# A minibinder along the helical face of a CopG domain protein

The binder covers a long helical stretch in the C-terminal part of the target, a ribbon-helix-helix CopG domain-containing protein from Gammaproteobacteria. Leucines and other hydrophobic residues run along this surface, with glutamates and arginines beside them. The 93-residue minibinder has three helices and meets the target mainly with the first and third.

Target sequence: MATAENLVRKQIMLSTDNIEKLDKLSKQRGTSAAEIVRLSIESYDPDSADIEENELLELVSERLKEAIKETASTRRRLNKALKTLASQETK

Starting binder: SSKRSLTEIGIEIIEILEIMEDNEDDLEIVAEAVEEAGELIEEYEEVVKEALEEGEGDEEKERLMRPVLINLEEFKRQLERWAELLYELRRAA

All structures and binding effects here are computed, and it would take experiments to confirm them. Each round edits the current lead and is compared with it, beginning with the starting design.

## Helix 3 along the target's leucines

Round 1 pairs L64E with L85Y, and predicted binding is weaker. Both sites are on binder helix 3, where Leu64 lies against the target's Asn54, Leu57 and Glu58, and Leu85 against its Arg75, Leu78 and Asn79. The edited binder cannot be placed reliably. A new negative charge near target Glu58 could be unfavorable, as could a bulky ring at 85, but the effects cannot be separated.

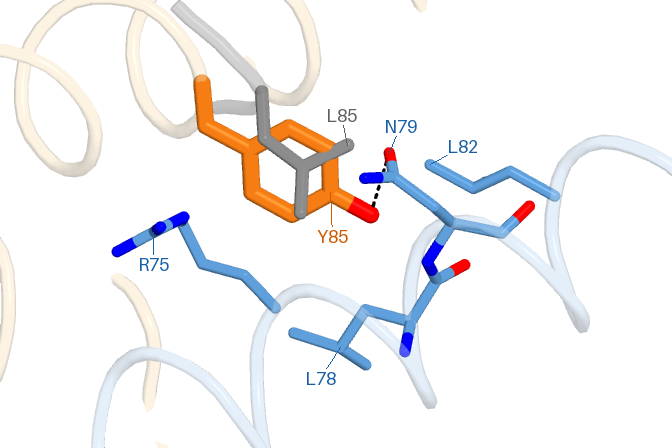
L85Y beside target Arg75, Leu78, Asn79 and Leu82, with the old side chain gray, the new one orange and target residues blue. Dashes in these pictures mark polar contacts in a single prediction; the text goes by what most predictions agree on, which may be fewer bonds.

Round 2 tries L64Y and Q78L, which give much weaker predicted binding. Binder Gln78 rests on target Thr71 and hydrogen-bonds to Arg75, a bond that a leucine side chain cannot make. Tyrosine also needs more room than the leucine at 64. Either could matter, though with the binding arrangement again uncertain, this is only inference.

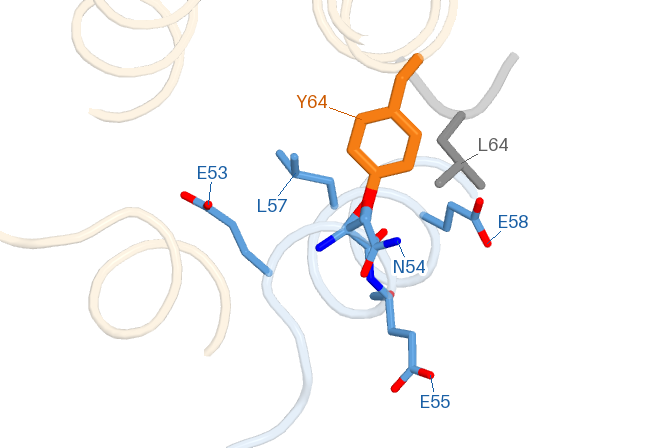
L64Y near target Asn54, Leu57 and Glu58.

With K61Y, N71Y and Q78W, the round 3 design is expected to be a far weaker binder. Each edit puts a large aromatic in place of a polar helix 3 residue: Lys61 forms a salt bridge with target Glu53, Asn71 hydrogen-bonds to target Ser61, and Gln78 bonds to target Arg75. No dependable complex emerges. Lost polar pairings and crowding are both plausible causes, and the starting design remains the current lead.

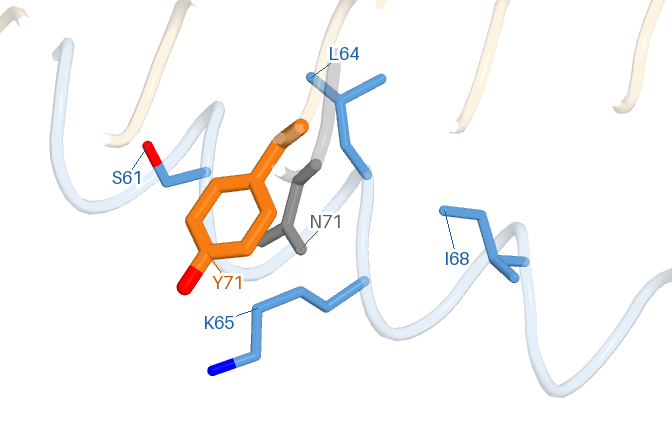
N71Y among target Ser61, Leu64, Lys65 and Ile68.

Round 4 makes the single edit V68I, and predicted binding is stronger. The helix 3 isoleucine touches target Leu57 and Ser61, just as the valine did. Its extra carbon probably fills that space more completely while keeping the branched, hydrophobic character. The gain comes even though binder Leu6 leaves target Glu53, and hydrogen bonds from binder Asn71 to the target's Ser61 backbone and from binder Gln78 to target Arg75 drop out in this model. V68I enters the current lead.

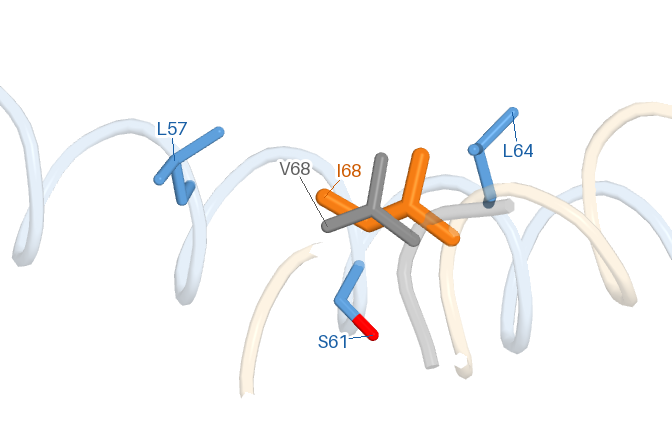
V68I beside target Leu57, Ser61 and Leu64.

## Helix 1 and the acidic edge

Round 5 brings I13L and E21R to helix 1, and the result is expected to be a stronger binder. Binder Glu21 sat near target Glu70, negative against negative. Arg21 instead forms salt bridges with target Glu66 and Glu70, although it also approaches the positive Arg63. Leu13 only grazes target Val60, where Ile13 had no consistent contact. The charge reversal is the more natural explanation, but it is not tested alone. Both edits carry forward.

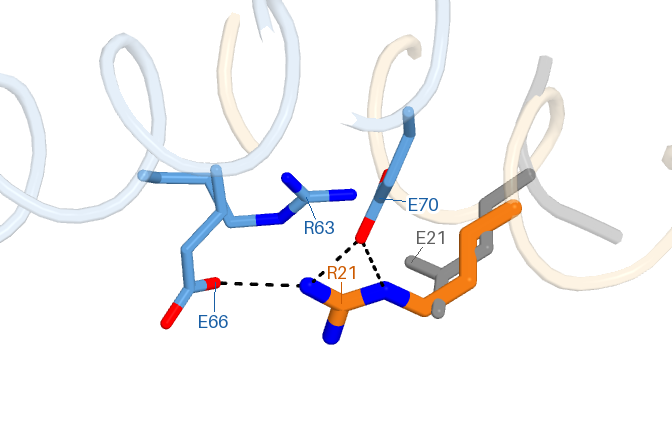
E21R with target Arg63, Glu66 and Glu70.

## Around the target's Thr71, Arg75 and Leu78

L85V, alone in round 6, weakens predicted binding. On helix 3, the binder's Leu85 reaches target Arg75 and Leu78, whereas valine contacts Leu78 and Asn79 and loses Arg75. Binder Leu27 also slips off target Leu78. Leucine's extra length probably helps cover the hydrocarbon portion of the arginine, and valine is generally less comfortable in a helix. Leu85 stays.

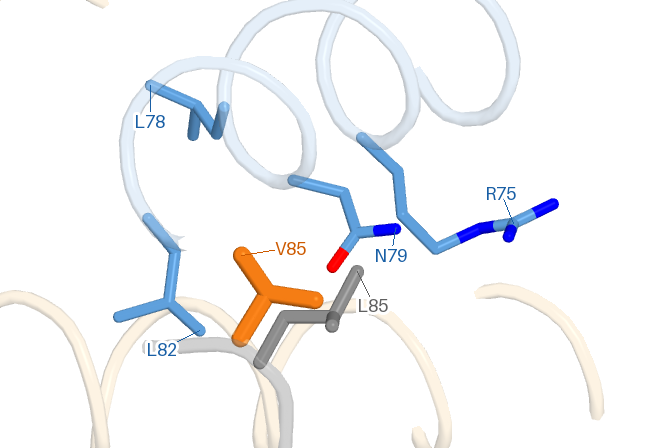
L85V near target Arg75, Leu78 and Asn79.

Round 7 tests Q78R, and predicted binding falls sharply. The binder's new arginine keeps contact with target Ile68 and Thr71, even adding hydrogen bonds to Thr71 and the Ile68 backbone. However, the glutamine's hydrogen bond to target Arg75, present again in the current lead, gives way to a close approach of positive charges. That repulsion likely outweighs the new bonds, so added contacts are not necessarily a gain.

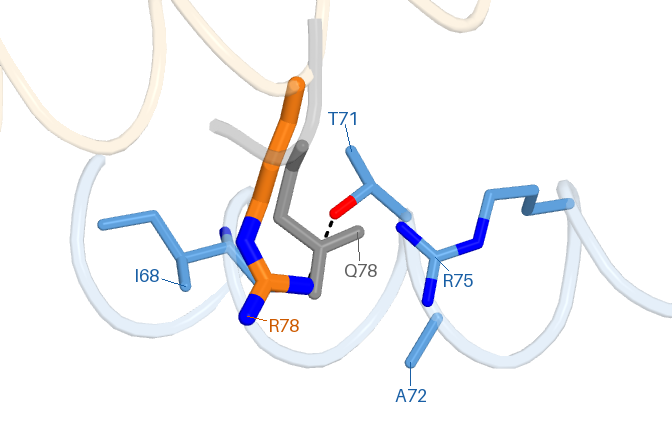
Q78R among target Ile68, Thr71, Ala72 and Arg75.

## Across both contact helices

Round 8 combines L17M, P67R and W82L, and predicted binding is stronger. On helix 1, Met17 keeps the leucine's contacts with target Arg63 and Ala67 and also reaches target Leu64. On helix 3, Pro67 hardly met target Ser61, while Arg67 forms salt bridges with target Glu58 and Glu62. Removing a proline may also steady the helix.

The binder's Leu82 covers less than the tryptophan did, holding target Thr71 and Arg75 but giving up Thr74 and Leu78. The new charge pairing is an appealing explanation, yet no edit can take individual credit. All three join the current lead.

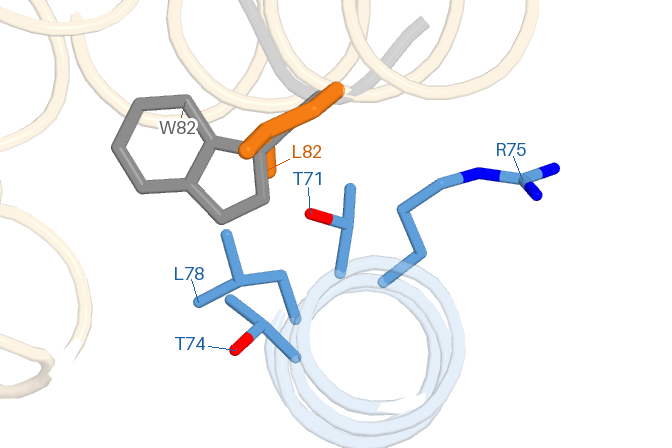
W82L beside target Thr71, Thr74, Arg75 and Leu78.

In round 9, L64Y, I68Y and E88K together make a design expected to bind far more weakly. Binder Tyr64 hydrogen-bonds to the backbone of target Leu57 and Glu58 but loses Asn54. Binder Tyr68 keeps the isoleucine's partners, target Leu57, Val60 and Ser61, and Lys88 still touches target Leu82. Meanwhile, binder Lys61 loses both its salt bridge to target Glu53 and its contact with Leu57. The tyrosines, one helical turn apart, may be too bulky to let this part of helix 3 settle.

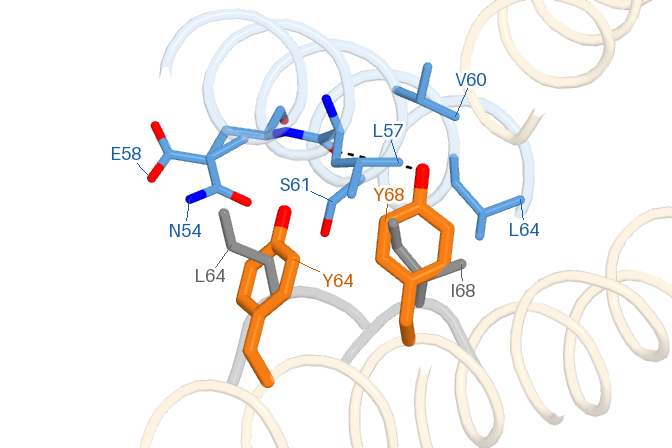
L64Y and I68Y around target Asn54, Leu57, Glu58, Val60 and Ser61.

## The C-terminal part of helix 3

Predicted binding is weaker with L82S in round 10. Serine only brushes target Thr71 and Arg75, which the leucine lay firmly against, and binder Leu27 loses target Leu78. Both tryptophan and leucine have served at binder position 82 in a lead, which suggests that the site needs more hydrophobic bulk than a small polar residue supplies.

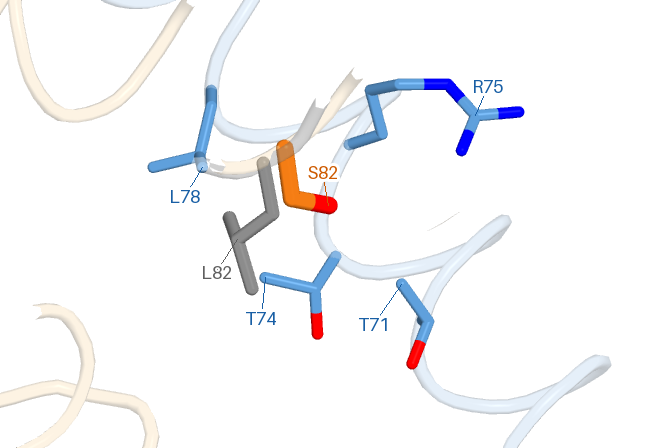
L82S near target Thr71, Thr74, Arg75 and Leu78.

Round 11 introduces E88L, leaving predicted binding about the same. Glutamate and leucine both rest on target Leu82. A more hydrophobic partner might seem better suited, but the glutamate's carbon stem may already provide what this contact needs. The current lead keeps Glu88.

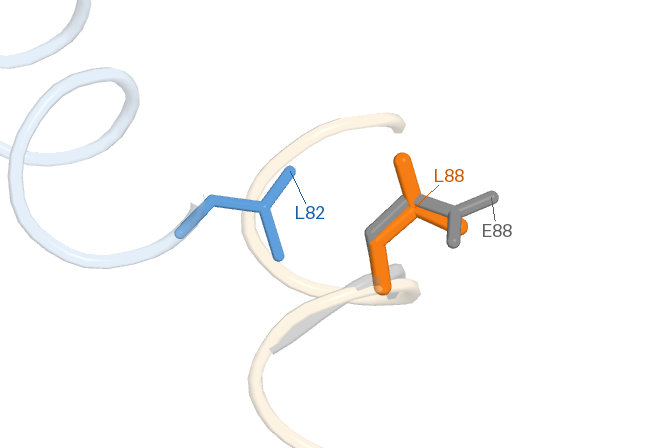
E88L next to target Leu82.

## Helix 1 and the margins of the interface

Round 12 applies I14L and E18Q, with no real change in predicted binding. Binder Leu14 retains the isoleucine's contacts with target Leu59 and Val60 and adds Arg63. Gln18 barely reaches that arginine, where Glu18 formed a salt bridge, and binder Glu24 loses its bridge to target Arg77. The changes may offset each other, or each may matter little. Neither edit is kept.

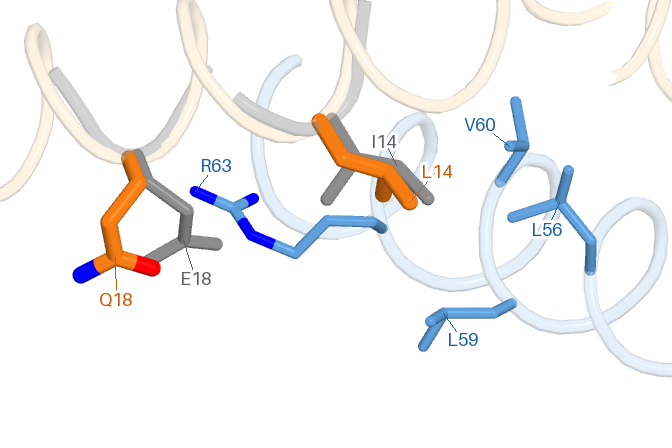
I14L and E18Q by target Leu56, Leu59, Val60 and Arg63.

The round 13 design, carrying T7R and A83G, is expected to bind about as well as the current lead. Near the start of helix 1, Arg7 lies on target Leu56 as the threonine did, without gaining a salt bridge. Binder position 83, on helix 3, has no consistent target contact as alanine or glycine. The interface changes little, and the edits are dropped.

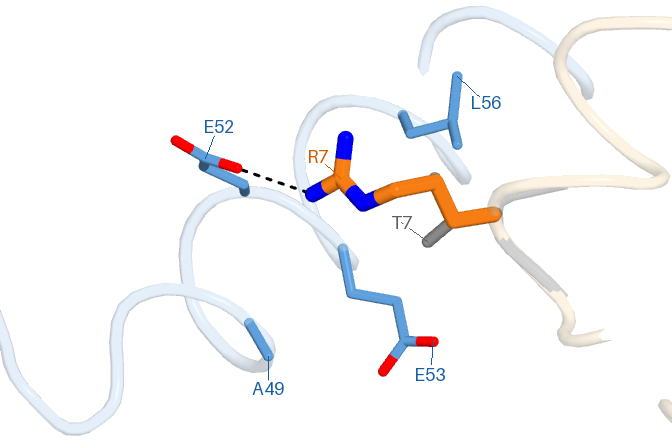
T7R near target Glu52, Glu53 and Leu56.

L6M and R81A in round 14 also leave predicted binding essentially level. Binder residue 6 only skims the target, at Glu53 and Leu56 before the edit and at Glu53 and Leu57 after it. On helix 3, Ala81 still touches target Arg75 and removes the like-charge pairing that Arg81 had with it, while the bridge from binder Glu24 to target Arg77 disappears. Relieving that repulsion brings no net gain in this combination, so the current lead stands.

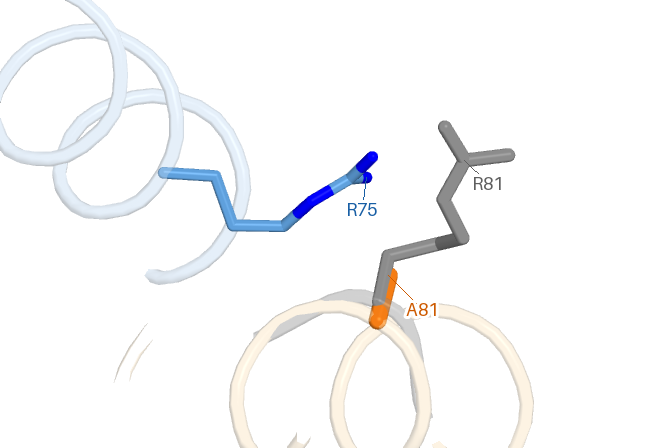
R81A beside target Arg75.

Round 15 joins S2N to E18Q, and predicted binding holds steady. Binder position 2, in the opening loop, makes no lasting contact either way. Gln18 again gives up the salt bridge to target Arg63. Binder Glu24 also loses its bridge to target Arg77, and binder Asn71 loses a hydrogen bond to target Ser61. Seen alongside round 12, this suggests that the Glu18 bridge is dispensable, though neither edit is adopted.

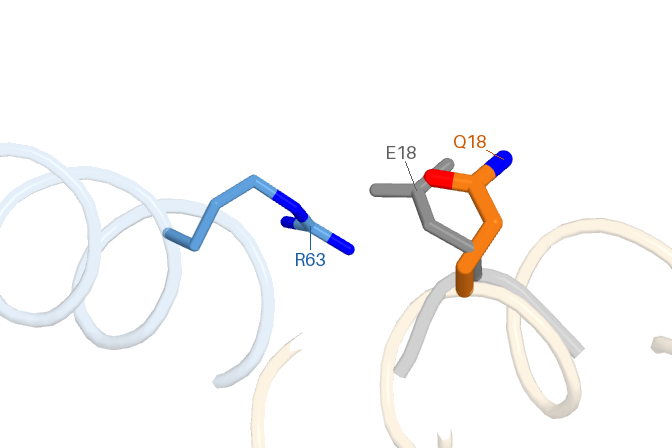
E18Q beside target Arg63.

For V30L, N71Q and E88A in round 16, predicted binding is comparable to that of the current lead. On helix 2, Leu30 just reaches target Thr74, where valine had no consistent contact. Binder Gln71 preserves the asparagine's hydrogen bonds to target Ser61 and its contact with target Leu64, so either amide seems to fit. Even Ala88 still touches target Leu82. The current lead is unchanged.

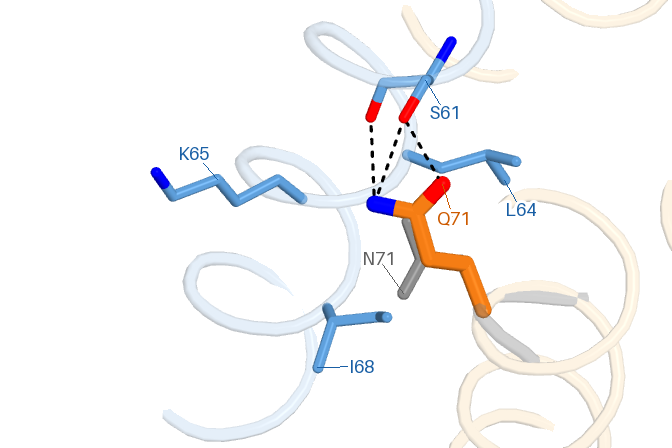
N71Q near target Ser61, Leu64, Lys65 and Ile68, with the old binder overlaid on the new pose.

Round 17 isolates T7R, and predicted binding is practically unchanged. Arginine again takes over the threonine's contact with target Leu56. Despite nearby target glutamates, no steady salt bridge forms, so proximity to an opposite charge does not appear to be enough. Thr7 stays.

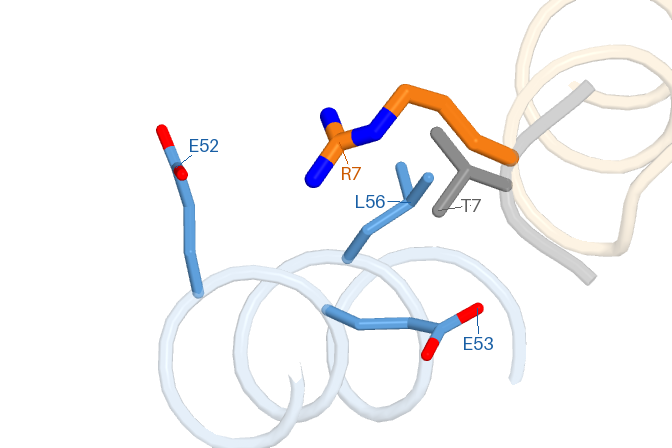
T7R with target Glu52, Glu53 and Leu56.

## Beside the target's Arg63 and Leu64

Round 18 combines E18I and L72Y, and the design is expected to be a much weaker binder. Binder Glu18 had paired with target Arg63, and binder Leu72, on helix 3, had nestled against target Leu64. The new complex is too uncertain to read contacts from. Since glutamine is tolerated at 18, the lost salt bridge alone is an unlikely cause. Crowding by Tyr72 is plausible, but a penalty from Ile18 cannot be excluded.

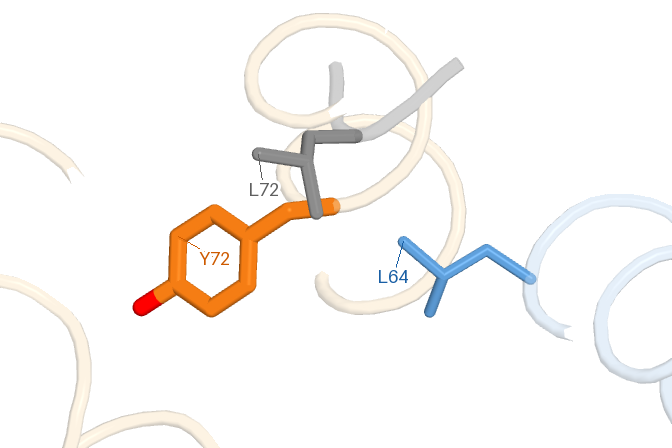
L72Y beside target Leu64.

## The complete interface

The best design is the lead from round 8, carrying I13L, L17M, E21R, P67R, V68I and W82L. Its predicted binding is far stronger than that of the starting design, and its interface is modelled with confidence.

Final binder: SSKRSLTEIGIELIEIMEIMRDNEDDLEIVAEAVEEAGELIEEYEEVVKEALEEGEGDEEKERLMRRILINLEEFKRQLERLAELLYELRRAA

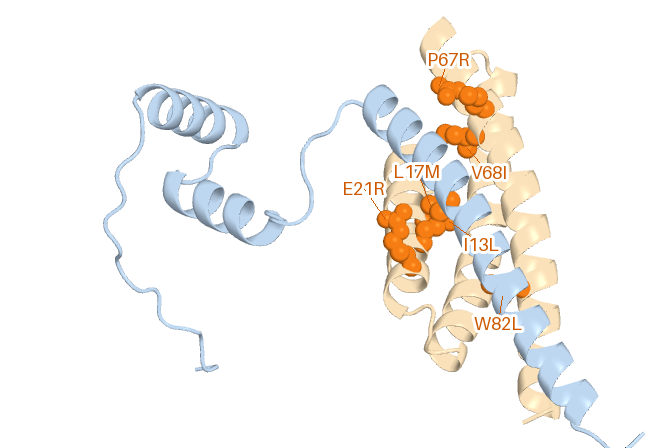
The final complex, with the target pale blue, the binder pale orange and side chains that differ from the start shown as orange spheres.

The predictions favor a hydrophobic strip of well-fitted side chains. On the binder, that means isoleucine at 68 against target Leu57, Val60 and Ser61, and leucines at 82 and 85 along target Thr71, Arg75 and Leu78. Binder Leu64, Leu72 and Phe75 complete the strip on helix 3, with Ile14 and Met17 alongside on helix 1, although their individual contributions are not isolated.

Around this strip, the favored designs place arginines at binder positions 21 and 67, facing the target's Glu66 and Glu70 and its Glu58 and Glu62, respectively. They keep binder Lys61 near target Glu53, an amide at 71 for target Ser61, and neutral Gln78 beside target Arg75. Binder positions 7 and 88 appear more forgiving.

The predictions argue against arginine at binder position 78, serine at 82 and valine at 85. They also suggest caution with new aromatics along the contact face of helix 3: every design that adds one has weaker predicted binding, though always in company with other edits.